# Redesigning a minibinder for a DUF3791 protein

The target is a DUF3791 domain-containing protein from Bacteroidales.

Target sequence: MSKDIVDFVTYCIGNLARRLNLSAGEVYRMLKDSGILSEYIVPSYDVLHTFSKEYLMEDLIEYMREKGVLIFMKQPHDEAYHAILEAKYSRIISEISEMHDVSIEQAMEIFYTSELLPLLEDGVADLHCRSDKYLAEEIWREFCEKKYREDDEHAFT

Starting binder: GLSPEQEKELERAKVQQRGKEEFGQLMRKLIIRVAQMKSEELREEAKKELDEAKEEFAEVLAKEEDPEKLAEALKKVMENLEKNVEKKLAEDAQ

Predicted structure:
């Protein structure tokens, strides 16, 4: 690995560490264990080093999230807001389980993998103000649509 | 429930979120392959296509408010990007 690539890797790790409020060692392990370091950053140096810092950081964070090494970063500031949302999430998960006769474990998986969750966290369309039943129904509909799409795709392979 | 205005806002947000995810995945796939190109000249041309697509994608997100038109415009940006870069990759393979 060339000196220029080593410098780029340390630049990425340092900037990610500051953005994510993690130690450099933690970021290194995340990038290494996910394969992002050896399979993306290093072999793609010739392209990636020409990108703006902002785009590069957003790209790496999204890829880390996609790989599942990035769980929860920077939440809304207010501790009370956070606690209210967490209690609401518990109620939504319970509604999914009860309304559709699935286990709590299955309902949690459906909830935490939903496309609606980040929109709910961001306050889009005042979603956080909607009833637990409404949100549970929206999340269930999304899950059913995704499952139908996946079955159709596999039918051709 | 949601008002009609809130339903449109939610639908646009869903389209935007899916589009950003798909664009990022396409970009990373192409970045890996562009970085492996043999010709420096073709690699620079392919990098230019990547940069232009990034700008076009951001412009569409900023300007298109209608969820259906947004979805179609983002899809077209991604289709053009993939087509243009695949052309450069094919030229490099010869």

None of these binders has been made or tested, and every structure and binding effect is a computed prediction.

Round 1. True or false: R28K+I32V would boost the binder's predicted affinity. Result: False; predicted affinity falls sharply. Both positions lie in the binder's first helix. Arg28 rests against the target's Tyr40, Asp59 and Tyr63 and forms salt bridges with Asp59 and Glu66, while Ile32 also leans on Tyr40. The variant cannot be placed reliably on the target. Lysine keeps the charge but may miss arginine's reach and flat, hydrogen-bonding tip, though the smaller Val32 could share the blame.

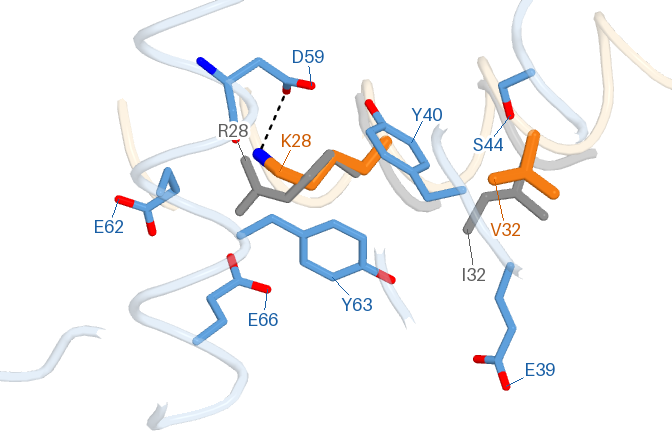
R28K+I32V near target Tyr40, Asp59 and Glu66, with old side chains gray, new ones orange and target residues blue. The close-ups each come from a single predicted structure, whose polar contacts are dashed; the description keeps to bonds found in a majority of the models.

Round 2. Is the predicted effect of R28H+D51E on affinity positive, negative or null? Result: Strongly negative. The binder's Asp51, in helix 2, only grazes target Phe51, so suspicion falls on position 28. Histidine is short and mostly neutral, probably a poor substitute in arginine's salt bridges. Again, no dependable binding mode emerges.

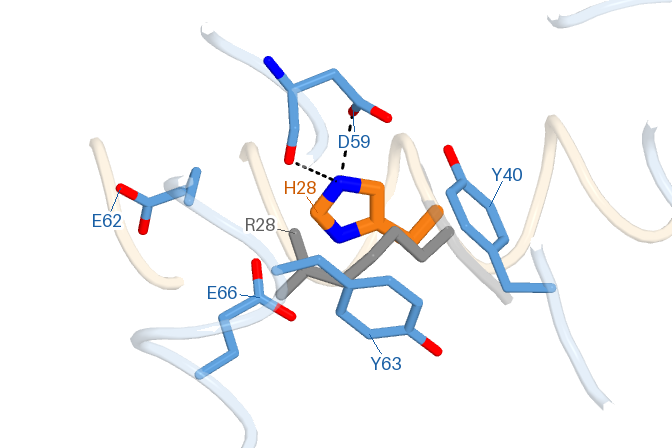
R28H with target Tyr40, Asp59, Tyr63 and Glu66.

Round 3. How does M27K+K76E affect the computed favourability of binding? Result: It goes down. Met27, in binder helix 1, brushes the target's Phe51 and Tyr55. Lys27 lies against Tyr55 and adds a salt bridge with Asp59, which may not repay the cost of drawing a charge out of water beside aromatic rings. Position 76, in helix 3, has no lasting target contact either way.

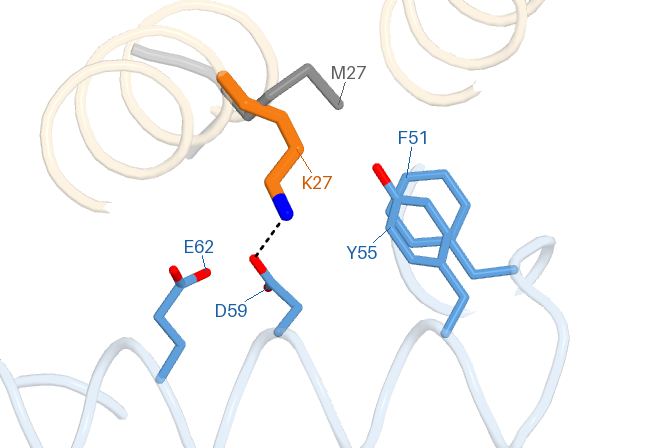
M27K with target Phe51, Tyr55 and Asp59.

Round 4. Could Q25E+V85I strengthen modelled binding? Result: No, it likely weakens it, and the binder's placement becomes uncertain. Gln25, in binder helix 1, just reaches target Glu66, so a glutamate here could be repelled. Val85, in helix 3, is off the interface, although an effect on the fold cannot be excluded.

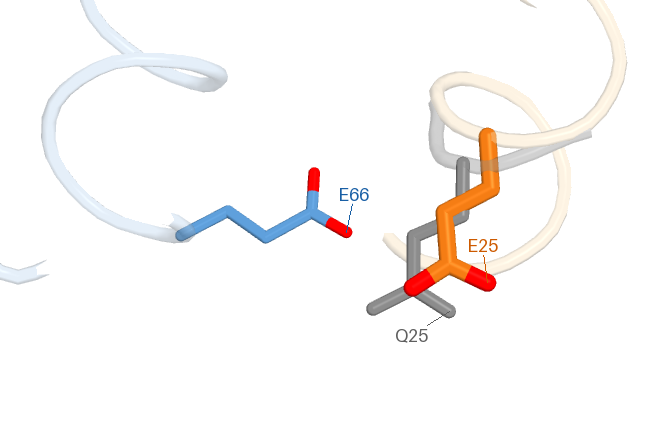
Q25E beside target Glu66.

Round 5. Would you expect R28V+I32L to destabilise the complex? Result: Yes, the prediction is a far less stable complex, with no trustworthy arrangement of the chains. Valine has neither the length nor the charge for the salt bridges with target Asp59 and Glu66. Whether the binder's Leu32 could replace isoleucine against target Tyr40 remains open.

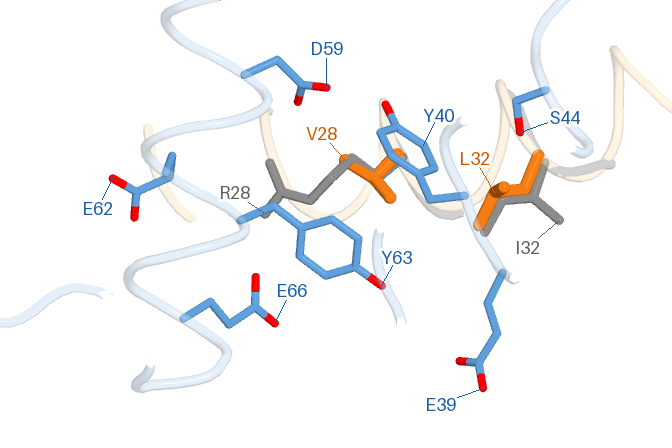
R28V+I32L laid onto the earlier pose, near target Tyr40, Asp59 and Glu66.

Round 6. Does Q6S+L50F favour or disfavour predicted binding? Result: It favours it, and this design becomes the current lead. In binder helix 2, Leu50 scarcely reaches target Val47, whereas Phe50 settles against it. The binder's Met27 now also rests on target Tyr55. In helix 1, Ser6 gives up glutamine's faint contacts with target Ala125, Asp126 and Arg130. Fuller hydrophobic packing is a plausible explanation, though the two replacements are not separated.

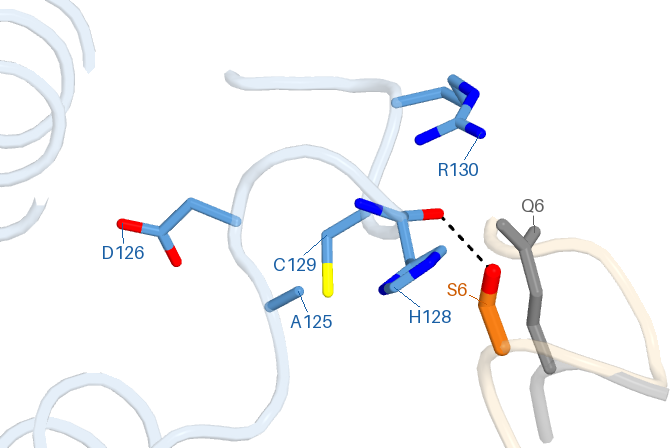
Q6S near target Ala125, Asp126 and Arg130.

Round 7. True or false: E9D+Q36I would raise predicted affinity. Result: False; it stays about level, and the current lead stands. Both positions are in binder helix 1, and neither residue at 9 holds on to the target. Ile36 loses glutamine's hydrogen bond to the backbone of target Pro43. The binder shifts, however, with Gln25 hydrogen-bonding to target Glu66 and Lys54 meeting target Phe51, which may compensate.

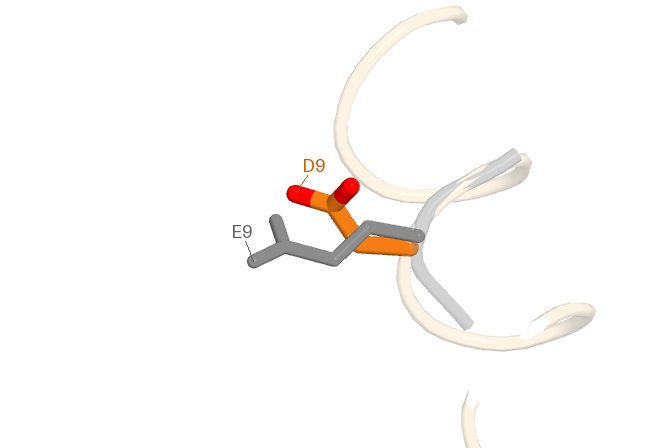
E9D, with the old binder laid onto the new pose and no target residue near enough to draw.

Round 8. Is the modelled effect of M27E+F50H on affinity positive, negative or null? Result: Negative, by a wide margin. The binder's Glu27 stays against target Tyr55 and hydrogen-bonds to it, but brings a negative charge close to Asp59. The more polar His50 loses phenylalanine's contact with target Val47. Either could hurt, and new contacts from the binder's Glu7 and Leu10 do not rescue the design.

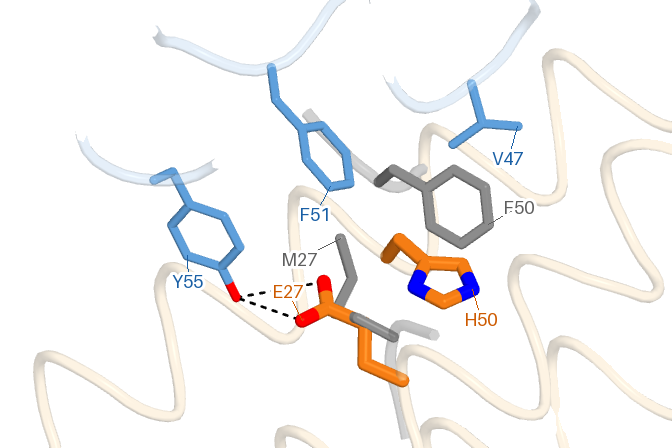
M27E+F50H with target Val47, Phe51 and Tyr55.

Round 9. What does I31V+N80H do to the computed favourability of binding? Result: It goes up, and both replacements join the current lead. In binder helix 1, Val31 nestles among the same target residues as isoleucine: Tyr40, Val47, Leu48 and Phe51. Position 80, in helix 3, stays off the interface. The smaller side chain may fit this hydrophobic patch more comfortably, but the contacts alone do not explain the gain.

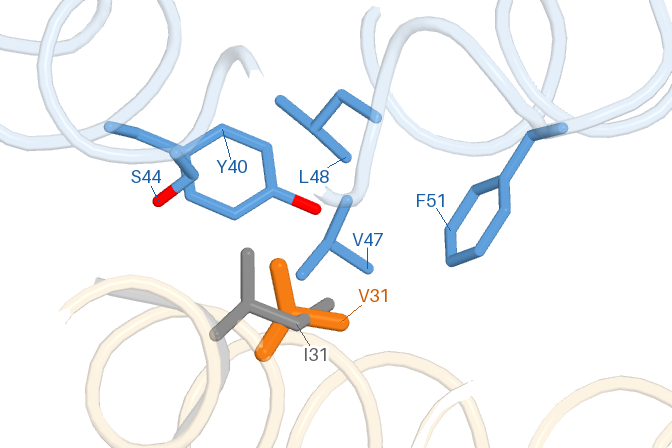
I31V among target Tyr40, Val47, Leu48 and Phe51.

Round 10. Could S6Q+A58S boost predicted binding? Result: No, it likely reduces it. The binder's restored Gln6 hydrogen-bonds to target Arg130, while its Glu9 and Ala13 pick up contacts with target Val124, Ala125 and Leu119. Position 58, in helix 2, remains clear of the target. These added contacts cannot account for the loss; one possibility is that serine supports the helix less well than alanine.

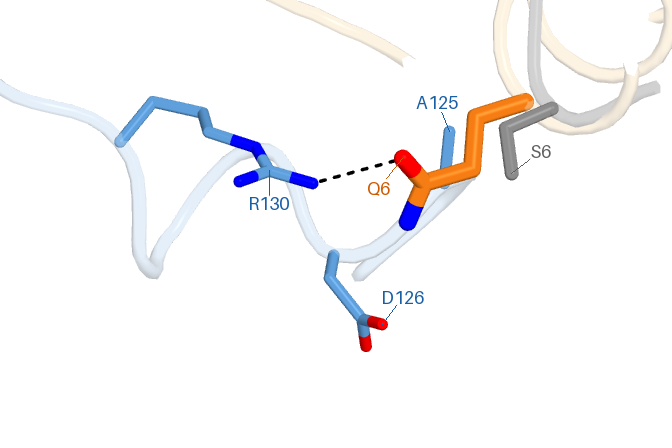
S6Q near target Ala125, Asp126 and Arg130, with the old binder laid onto the new pose.

Round 11. Would you expect R28Q+V34M to destabilise the complex? Result: Yes, severely, according to the prediction, which finds no convincing binding mode. Glutamine can hydrogen-bond but cannot form salt bridges with target Asp59 and Glu66. Further along binder helix 1, Val34 sits against target Val47, where the longer methionine might also fit poorly.

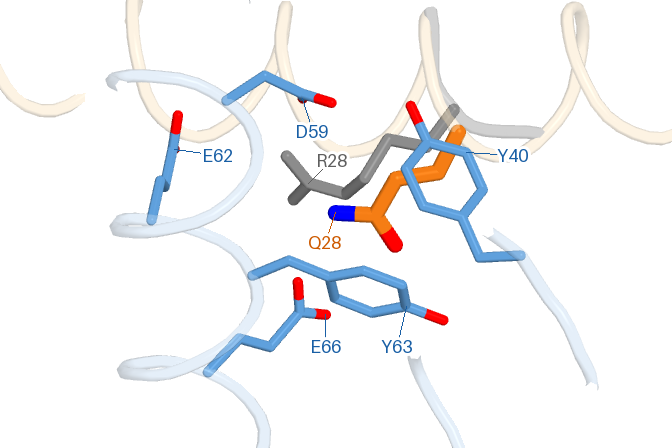
R28Q laid onto the earlier pose, with target Tyr40, Asp59 and Glu66.

Round 12. Does M27K+K54E favour or disfavour modelled binding? Result: It strongly disfavours it. Met27 and Lys54, the latter in binder helix 2, both lie across target Phe51 and Tyr55. Their replacements hydrogen-bond to Tyr55, and Lys27 pairs with Asp59, but both leave Phe51. As the binder shifts, its Val31 also loses Phe51, and its Lys47 trades target Val47 and the Asp46 backbone for Thr50. The polar gains seem not to cover the lost packing.

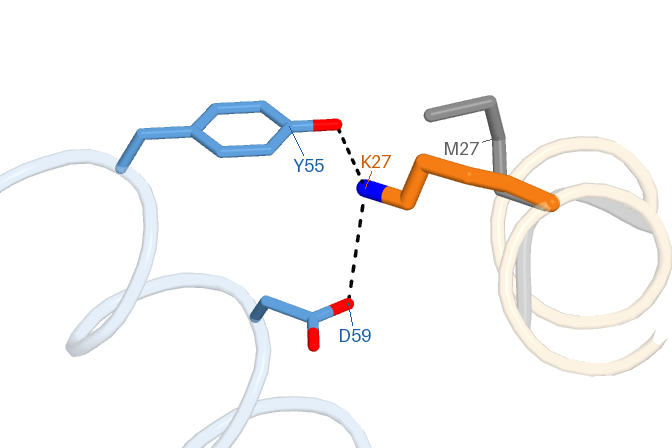
M27K with target Tyr55 and Asp59, the old binder laid onto the new pose.

Round 13. True or false: R28A+K54R would improve predicted affinity. Result: False; it drops steeply, and the complex cannot be modelled with confidence. Alanine removes nearly all of the binder side chain that reaches target Tyr40, Asp59, Tyr63 and Glu66. That likely masks any effect of Arg54, which keeps lysine's charge.

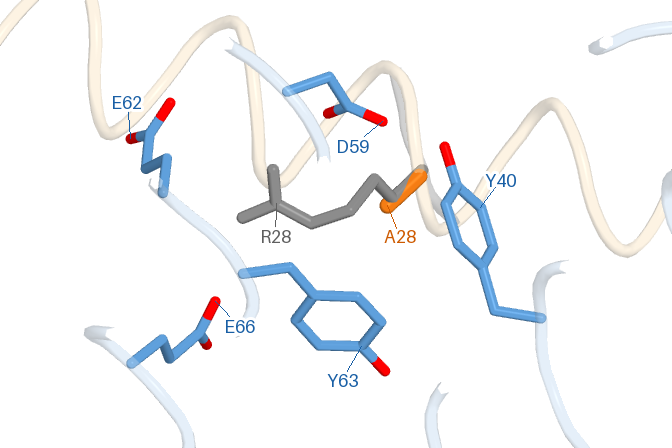
R28A laid onto the earlier pose, with target Tyr40, Asp59, Tyr63 and Glu66.

Round 14. Is the computed effect of R28N+F50W on affinity positive, negative or null? Result: Heavily negative, with the binder's position left in doubt. Asparagine is another short, neutral stand-in for Arg28. The binder's Phe50 now contacts target Phe51 as well as Val47, and tryptophan might crowd them, but losing the arginine could be explanation enough.

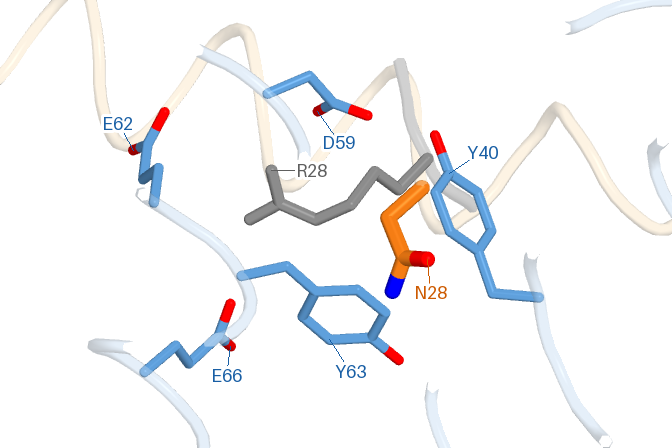
R28N laid onto the earlier pose, with target Tyr40, Asp59 and Glu66.

Round 15. How is the predicted favourability of binding affected by K54E+M78V? Result: It goes down a long way. As in round 12, the binder's Glu54 keeps target Tyr55 but loses Phe51, suggesting that lysine's longer hydrocarbon stem covers these rings better. Position 78, in helix 3, makes no persistent target contact, though valine there could disturb the fold.

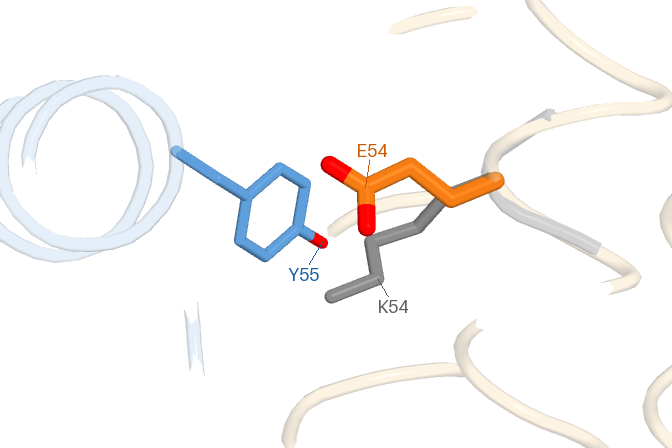
K54E beside target Tyr55, with the old binder laid onto the new pose.

Round 16. Could K14E+D51E strengthen predicted binding? Result: Yes, it likely does, and the pair is carried into the current lead. The binder shifts, and its longer Glu51 lightly touches target Thr50 and Phe51. Position 14, in helix 1, stays off the interface. So little new contact hardly explains the gain, but D51E's presence here points further to R28H as the problem in round 2.

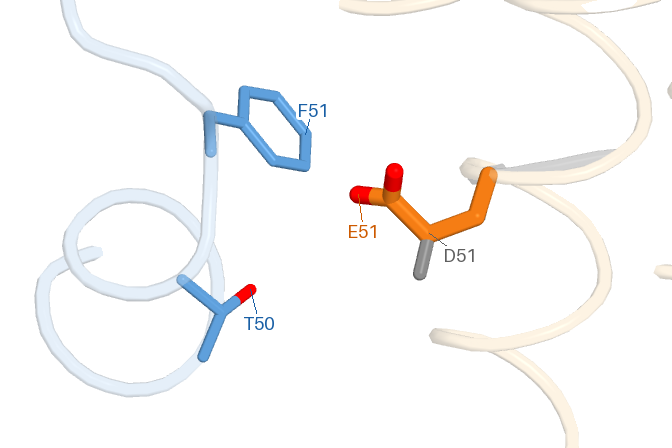
D51E near target Thr50 and Phe51, with the old binder laid onto the new pose.

Round 17. Would you expect L10Y+A35L to destabilise the complex? Result: Yes, the modelled complex is much less stable. Both sit in binder helix 1, where neither residue at 10 engages the target. Ala35 rests on target Ser44, and Leu35 reaches Val47 too. But the binder shifts: Met27 loses target Tyr55, and Val31 loses Tyr40 and Leu48. Leucine's bulk may be levering the helix away from its central contacts.

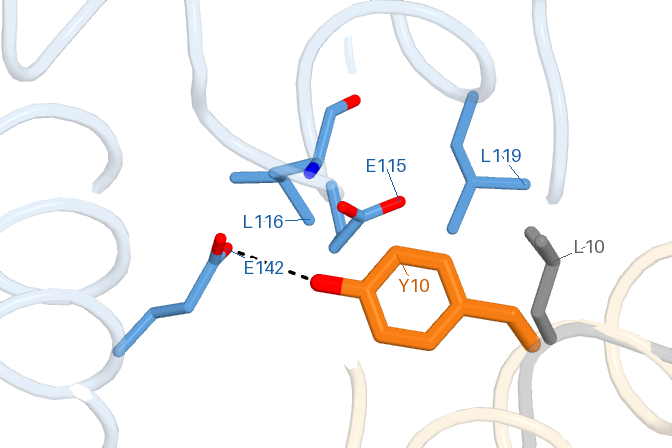
L10Y near target Glu115, Leu116 and Leu119, with the old binder laid onto the new pose.

The best design comes from round 16 and carries Q6S+K14E+I31V+L50F+D51E+N80H. It is predicted to bind far better than the starting binder, with a confidently modelled interface.

Final sequence: GLSPESEKELERAEVQQRGKEEFGQLMRKLVIRVAQMKSEELREEAKKEFEEAKEEFAEVLAKEEDPEKLAEALKKVMEHLEKNVEKKLAEDAQ

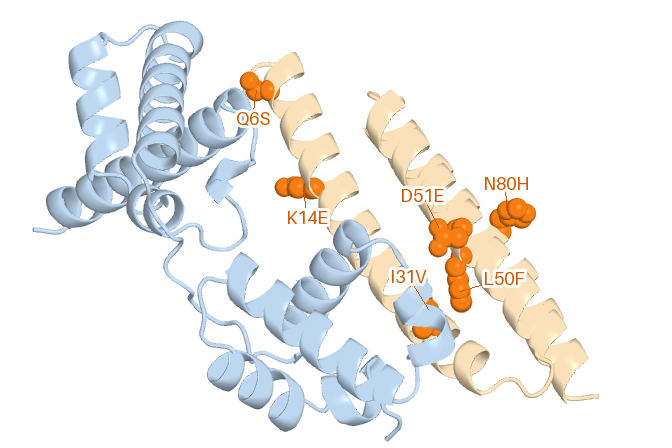
The final complex, with the target pale blue, the binder pale orange and side chains that differ from the start as orange spheres.

What does this target want? The predictions favour, above all, arginine at binder position 28, lying against target Tyr40 and Tyr63 and pairing with Asp59 and Glu66. Every design without it fares far worse, although each carries a second replacement. Nearby, neutral Gln25 hydrogen-bonds to target Glu66.

They also favour close hydrophobic packing. The binder's Val31 sits among target Tyr40, Val47, Leu48 and Phe51, supported by Ile32 on Tyr40, Val34 on Val47 and a small Ala35 on Ser44. Binder Phe23, Met27, Phe50 and Lys54 together cover target Val47, Phe51 and Tyr55, while Lys47 contacts Val47 and hydrogen-bonds to the Asp46 backbone.

With the caveat that replacements always come in pairs here, the predictions argue against a charge at binder position 27, glutamate at 25 or 54, histidine at 50 and extra bulk at 35. They favour preserving this central patch over adding polar contacts around it.